Scientist: The target is a DUF1499 domain-containing protein from Desulfobulbaceae, with the sequence: MLKNGRTPDAVGLRQGRLSPLPPTPNAVSSQTEDEQRHVAPLAFTGDRQETHQALRQAITGYPGKVKIVTDTPAYIHCVFSSATFGFRDDVEFLLDDTSHVVHFRSASRLGYSDLGVNRRRYAALAALYRRPPRQ

The starting minibinder is: QIDLDNLTPEQRDVLGQLPNGVRRFRRIVDNLYDPDVDPDDIIRMIRDFTRDAARFYLTFRAVFFQ

Here is the predicted structure of the unmutated complex.
Amino acid sequence: MLKNGRTPDAVGLRQGRLSPLPPTPNAVSSQTEDEQRHVAPLAFTGDRQETHQALRQAITGYPGKVKIVTDTPAYIHCVFSSATFGFRDDVEFLLDDTSHVVHFRSASRLGYSDLGVNRRRYAALAALYRRPPRQ
Amino acid sequence: QIDLDNLTPEQRDVLGQLPNGVRRFRRIVDNLYDPDVDPDDIIRMIRDFTRDAARFYLTFRAVFFQ
């Protein structure tokens, strides 16, 4: 059974929070205390529904192979696949209505180092998310 | 020495990725022979291949030699 082809047990919410990161340098999160793997959460672009729509537009606008696996009003899980070898990275967004931020977790299923792929993709998704709505 | 009869799940996963790399490399080669393909797209494909191959190498080294 191939680890790269299976959704990790860590995917999903635990007590309303994203899971801790694996020990390997192939993940980033807005809810980790490990500063080297921490990324800032995203501010809402409006109410939760507007924020959710902006997130979906960022995901579909990102130039890469993606599959949206779970999509609820407060939570999105999608899987990105690398172009050549098909490394699968699980990307999760948690829309926190209390603090009005989107929390983020992006972790590779297989490997040791992702050579910064998970962090760079987050930066690109954040840029797409922050773009003004079309005119 | 790699023991092909007793692969870990991670070792099996890494070896299972090789066909994807071969297919992508062949696609790049095919695009080199296509005069309608933008040279900037070929450069991008090679860059993406190289980066993902480096990720593959580090994974292979970690599961077979660490």

All structures and binding outcomes here are computed, not measured.

The first mutant is Glu10Arg, in the binder's first helix, where Glu10 forms a salt bridge with the target's Lys3. Which way does binding move?

Colleague: It is predicted to deteriorate, and the mutant has no reliable placement on the target. Reversing the charge probably turns attraction to Lys3 into repulsion. The starting design remains the parent.

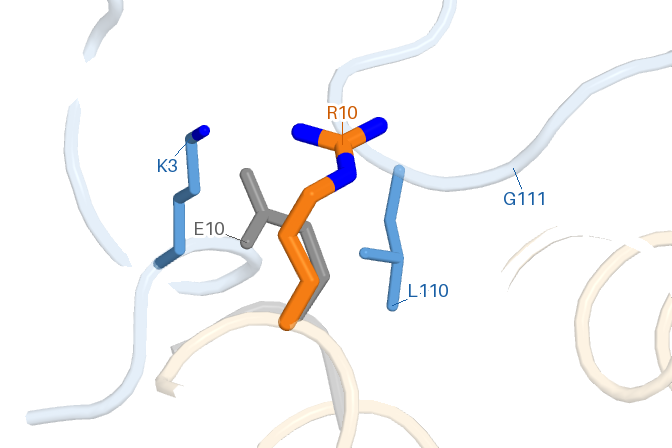
Glu10Arg near Lys3, Leu110 and Gly111, with the old side chain gray, the new one orange and target residues blue. Throughout, dashed lines are the polar contacts of just the one model drawn; the discussion ignores those that don't recur across predictions.

Scientist: Further along that helix, Arg24 rests against the target's Thr84. Does Arg24Ala improve binding, or is it a liability?

Colleague: Neither; it's predicted to be about neutral. Alanine still touches Thr84, while the binder's Asp52 trades packing there for another hydrogen bond and its Phe49 reaches the target's Phe85. The long, charged side chain seems dispensable, but the parent stays as it is.

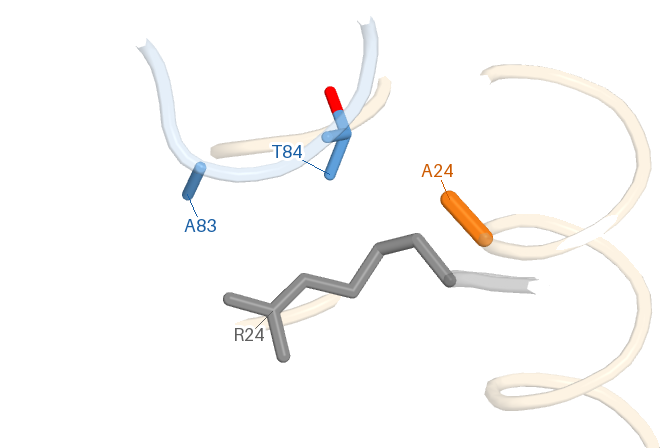
Arg24Ala beside the target's Ala83 and Thr84.

Scientist: In the second helix, Asp52 hydrogen-bonds to the target's Ser82 and the backbone of Thr84 and Phe85, and lies against those last two. Up, down or flat for Asp52Arg?

Colleague: Far down in the prediction, with no dependable binding arrangement. A carboxylate is well suited to accepting hydrogen bonds from a loop like this. Arginine is a bulky donor and probably can't take over that job.

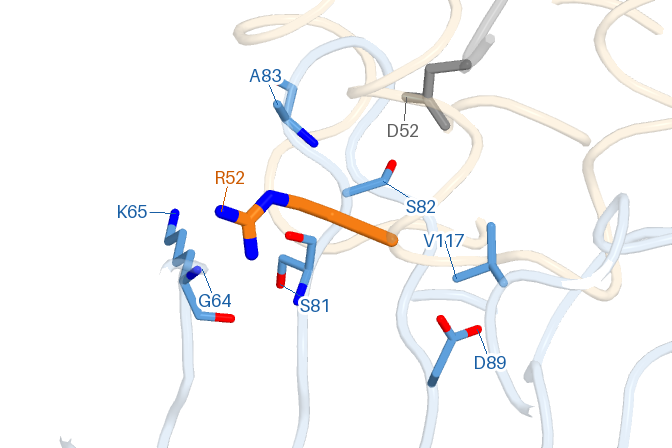
Asp52Arg overlaid on the parent's pose, near the target's Ser82, Ala83 and Asp89.

Scientist: Gln17, in the first helix, touches the target's Phe85 and Phe87 and hydrogen-bonds to the Phe85 backbone. What does Gln17Tyr do to binding?

Colleague: The computed binding weakens, and the docking becomes uncertain. A rigid ring may fit poorly where the flexible glutamine lies against those phenylalanines.

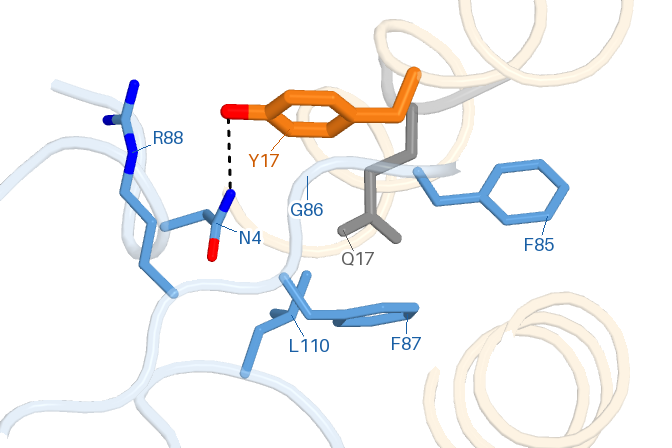
Gln17Tyr with the target's Asn4, Phe85, Phe87 and Leu110.

Scientist: Phe56, in the second helix, meets the same phenylalanines. Is Phe56Tyr a help or a liability?

Colleague: It's predicted to help, and this mutant becomes the parent. Tyrosine keeps the packing with both target rings, although the binder's Asn20 loses its hydrogen bond to the Phe85 backbone. The new hydroxyl shows no partner on the target, so the contacts don't explain the gain.

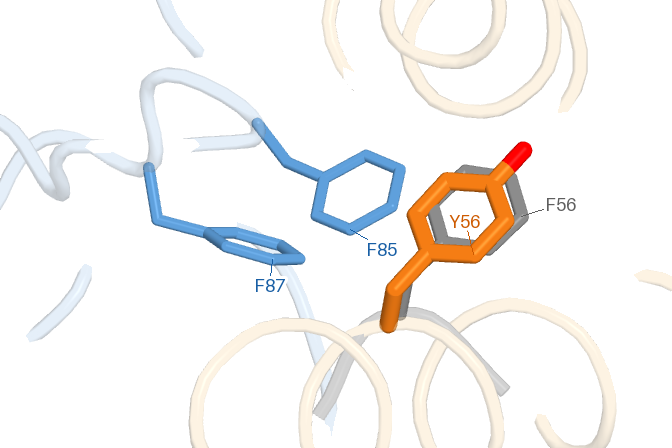
Phe56Tyr against the target's Phe85 and Phe87.

Scientist: Now Asp13Trp, Arg24His and Asp52Gln together. Asp13, in the first helix, hydrogen-bonds to the target's backbone at Lys3 and Asn4, and touches Leu2, Asn4 and Leu110. Arg24 and Asp52 still hold the loop around Thr84. Up, down or flat?

Colleague: Sharply down, the prediction says, and no convincing complex forms. Removing both aspartates may undo backbone hydrogen bonds at separate sites, but the blame can't be assigned to any one mutation.

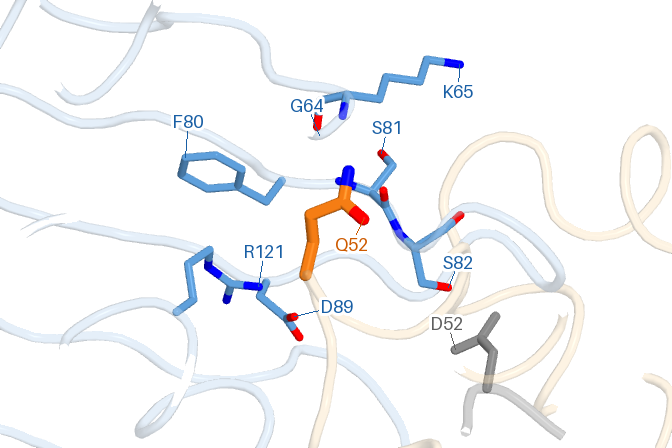
Asp52Gln overlaid on the parent's pose, near the target's Ser81, Ser82 and Asp89.

Scientist: Thr59, in the second helix, sits against the target's Phe87, Leu110 and Gly111. In which direction does Thr59Phe take binding?

Colleague: Predicted binding deteriorates greatly, leaving no trustworthy placement. Threonine lies close to the target's backbone at Gly111, where a phenyl ring may not fit.

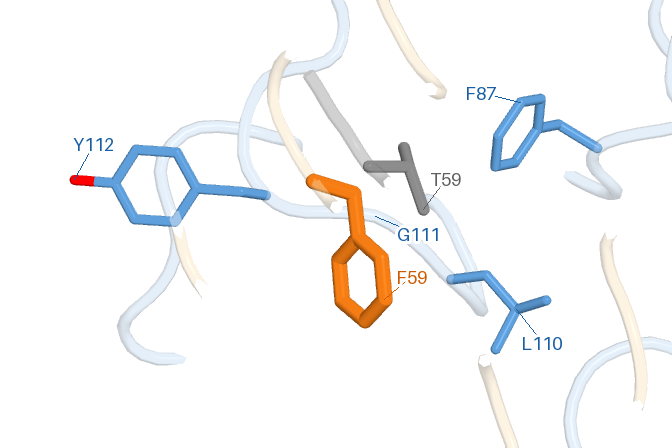
Thr59Phe near the target's Phe87, Leu110, Gly111 and Tyr112.

Scientist: Thr59Val keeps nearly the same shape at that spot, with a methyl in place of the hydroxyl. Improvement or liability?

Colleague: A major liability in the prediction. Valine touches only Phe87. The binder's Glu10, Arg12 and Arg55 also lose their packing with the target's Leu110, Leu2 and Asp114, respectively. So bulk can't be the whole story at position 59. The hydroxyl may matter, although it shows no hydrogen bond to the target.

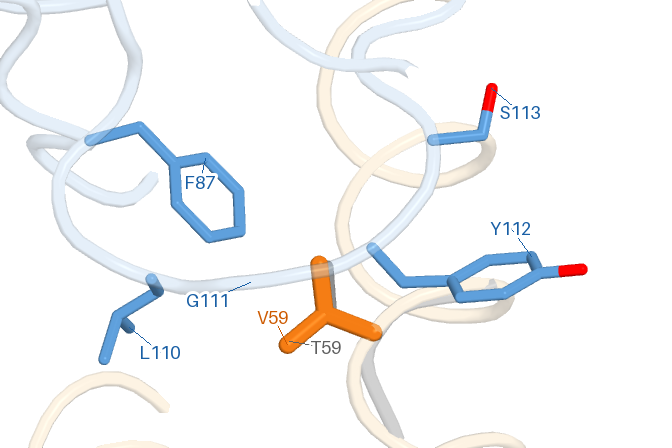
Thr59Val near the target's Phe87, Leu110 and Gly111.

Scientist: One turn earlier, Arg55 forms a salt bridge with the target's Asp89, hydrogen-bonds to Ser108, and lies along Phe87 and Asp114. Is Arg55Gln up, down or flat?

Colleague: Down by a wide margin, as modelled. Glutamine keeps the packing with Phe87 and Asp114 but loses the salt bridge and hydrogen bond. That suggests arginine's charged tip supplies much of its value.

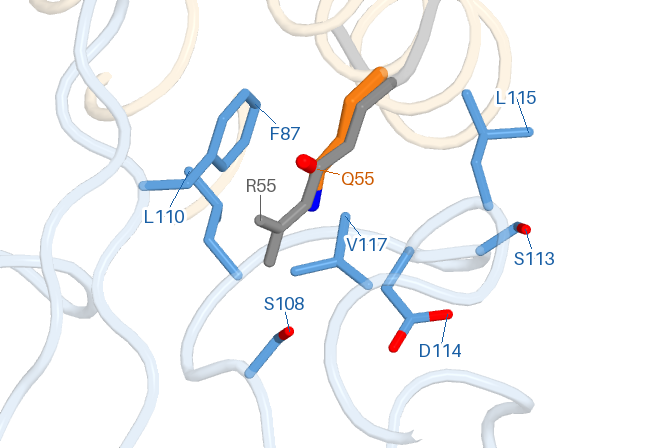
Arg55Gln among the target's Phe87, Ser108 and Asp114.

Scientist: Back to Gln17, with its hydrogen bond to the target's Phe85 backbone and its contact with Phe85 and Phe87. How does binding respond to Gln17Met?

Colleague: It is predicted to improve greatly, making this the new parent. Methionine gives up the hydrogen bond, keeps both phenylalanines and also reaches the target's Leu110. A flexible, nonpolar chain probably settles into this hydrophobic patch in a way that tyrosine's stiff ring can't.

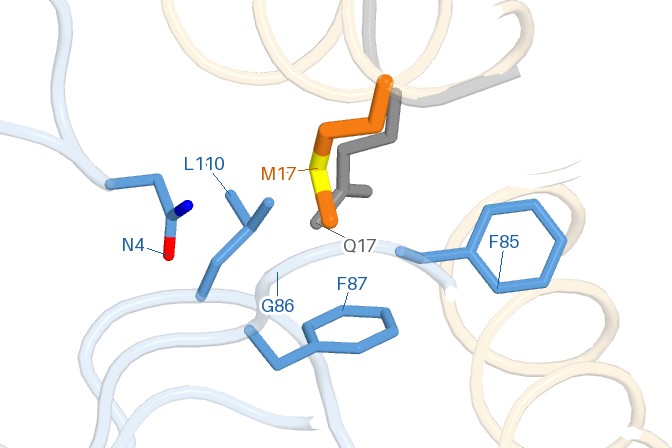
Gln17Met with the target's Phe85, Phe87 and Leu110.

Scientist: Next come Arg51Leu, Asp52Phe and Ala62Val, all in the second helix. Arg51 sits near a like charge, the target's Arg120. Asp52 bonds to the loop from Ser82 to Phe85, and Ala62 grazes the target's Tyr112. Does the set help or hurt?

Colleague: It's predicted to hurt badly, with no well-defined docking. Any relief of repulsion at Arg120 may be outweighed by losing the Asp52 hydrogen bonds. That would fit Asp52Arg, but the separate effects are unknown.

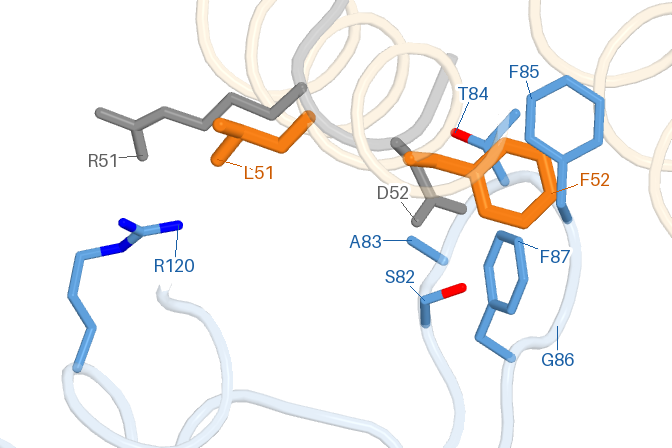
Asp52Phe and Arg51Leu overlaid on the parent's pose, near the target's Ser82, Thr84, Phe85 and Arg120.

Scientist: Arg24Tyr, Asp52Glu and Ala53Ser all face that target loop. Arg24 touches Thr84, Asp52 bonds to Ser82 and the backbone, and Ala53 touches Phe85. Up, down or flat?

Colleague: Up in the prediction, and all three pass into the parent. Tyr24 covers Ala83 as well as Thr84. Glu52 hydrogen-bonds to Ser82 and Thr84, though without the earlier backbone bonds. Ser53 stays against Phe85, and the binder's Phe49 shifts from Thr84 to Phe85. Keeping a carboxylate while covering more of the loop plausibly helps, but no one mutation can take the credit.

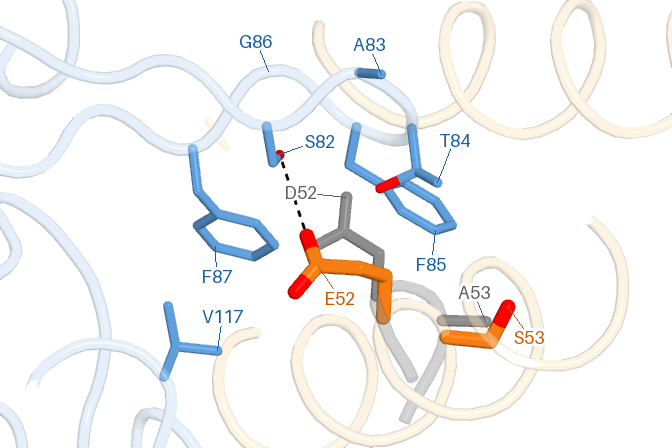
Asp52Glu and Ala53Ser beside the target's Ser82, Thr84 and Phe85.

Scientist: Consider Met17Tyr, Ser53Ala and Arg55Tyr. Met17 lies on the target's Phe85, Phe87 and Leu110, Ser53 touches Phe85, and Arg55 holds Asp89 and Ser108. Which way does binding go?

Colleague: The modelled binding deteriorates greatly. Tyr17 leaves the hydrophobic patch and hydrogen-bonds to the target's Asn4, while Ala53 only brushes Phe85. Tyr55 touches Phe87, Ser113 and Asp114 and bonds to the Leu110 backbone, but loses Asp89 and Ser108. The binder's Glu52 gains backbone hydrogen bonds, and its Thr59 loses Phe87. The new polar contacts probably can't replace the lost packing and salt bridge, though the mutations aren't separated here.

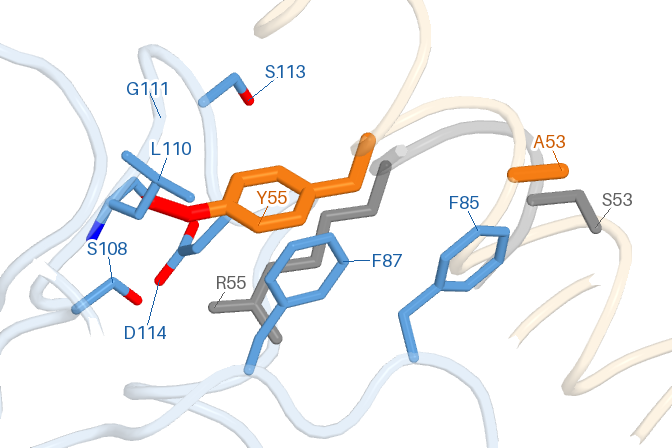
Arg55Tyr and Ser53Ala near the target's Phe85, Phe87, Leu110 and Asp114.

Scientist: What about Arg12Ile, Glu52Arg and Arg55Leu? Arg12, in the first helix, touches the target's Leu2. Glu52 bonds to Ser82 and Thr84, and Arg55 pairs with Asp89. Benefit or liability?

Colleague: A severe predicted liability, with no credible bound arrangement. Arginine at 52 and the loss of arginine at 55 each fare poorly alone in earlier mutants, so either could be enough. This says little about Ile12.

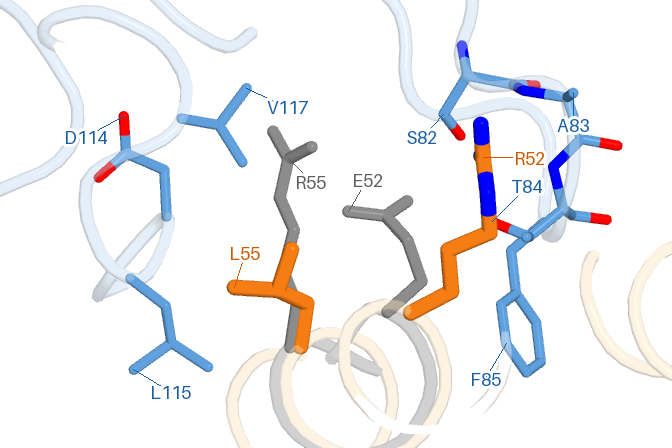
Arg55Leu and Glu52Arg overlaid on the parent's pose, near the target's Ser82, Thr84, Phe85 and Asp114.

Scientist: Besides bonding to Asp89 and Ser108, Arg55 lies along the target's Phe87. Up, down or flat for Arg55Phe alone?

Colleague: Steeply down in the prediction, and the binder's position is unresolved. A phenyl ring could in principle pack with Phe87, but it offers neither charge nor hydrogen bonds. As with glutamine, the missing guanidinium group is the likely cause.

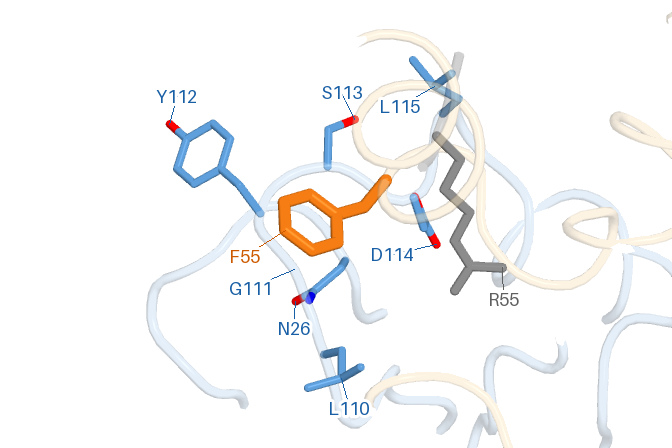
Arg55Phe overlaid on the parent's pose, near the target's Leu110, Ser113 and Asp114.

Scientist: Its neighbor Ala54 makes only glancing contact with the target's Leu115. Does Ala54Trp shift binding either way?

Colleague: No real change is predicted, and the parent is kept. Even tryptophan only skims Leu115, so the added bulk probably points away from the target.

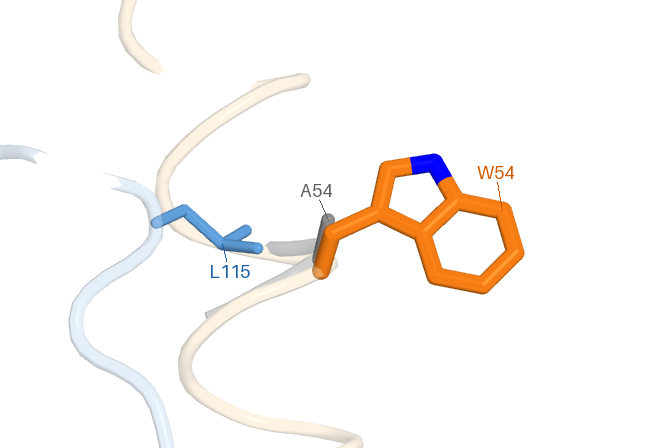
Ala54Trp beside the target's Leu115.

Scientist: Near the end of the second helix, Ala62 grazes the target's Tyr112. Is Ala62Glu an improvement or a liability?

Colleague: Neither; it's about neutral as computed, so it isn't carried forward. Glutamate makes fuller contact with Tyr112 but gains no hydrogen bond or salt bridge. This looks like a tolerant edge of the interface.

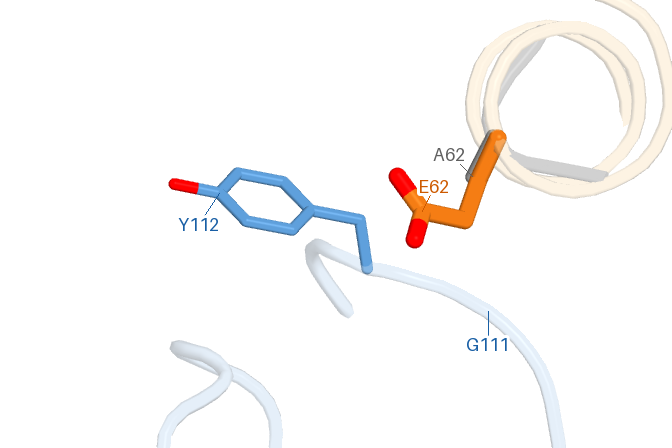
Ala62Glu beside the target's Gly111 and Tyr112.

Scientist: In the current parent, Thr59 touches the target's Phe87 and Gly111. Is Thr59Leu up, down or flat?

Colleague: Predicted to be down. Leucine keeps Phe87 and reaches Leu110 but loses Gly111. The binder's Glu10 also stops packing with the target's Lys3 and Leu110, and its Ser53 loses Phe85. As with valine, a nonpolar replacement seems to disturb how the whole binder sits.

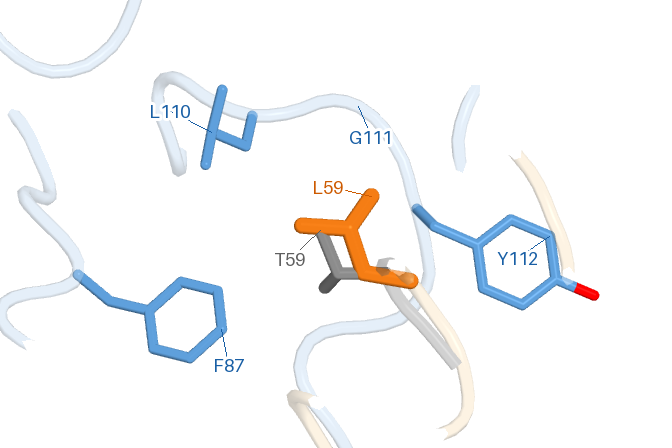
Thr59Leu near the target's Phe87, Leu110 and Gly111.

Scientist: Which design comes out best overall?

Colleague: The one carrying Gln17Met, Arg24Tyr, Asp52Glu, Ala53Ser and Phe56Tyr. It is predicted to bind far better than the starting design, with a confidently modelled interface. Its sequence is: QIDLDNLTPEQRDVLGMLPNGVRYFRRIVDNLYDPDVDPDDIIRMIRDFTRESARYYLTFRAVFFQ

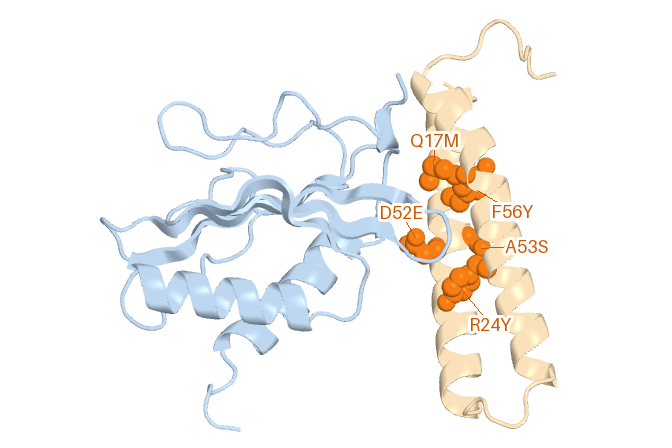
The final complex, with the target pale blue, the binder pale orange and side chains that differ from the start as orange spheres.

Scientist: So what does this target want from a binder?

Colleague: The predictions favor hydrophobic cover over the target's Phe85, Phe87 and Leu110, surrounded by well-matched polar contacts. On the binder, that means flexible methionine at 17 and tyrosine at 56. Position 55 favors arginine, which reaches the target's Asp89 and Ser108. Position 52 favors a carboxylate for the loop around Ser82 and Thr84, with glutamate succeeding alongside Tyr24 and Ser53. At 59, threonine beats every replacement tried.

Near the target's N-terminus, the predictions favor keeping the binder's Glu10 opposite Lys3. Asp13 bonds to the backbone there too, though it is never changed alone. Binder positions 24, 54 and 62 appear more forgiving.

The changes to avoid are reversing the charge at 10 or 52, removing arginine at 55, and putting tyrosine at 17 or a nonpolar side chain at 59.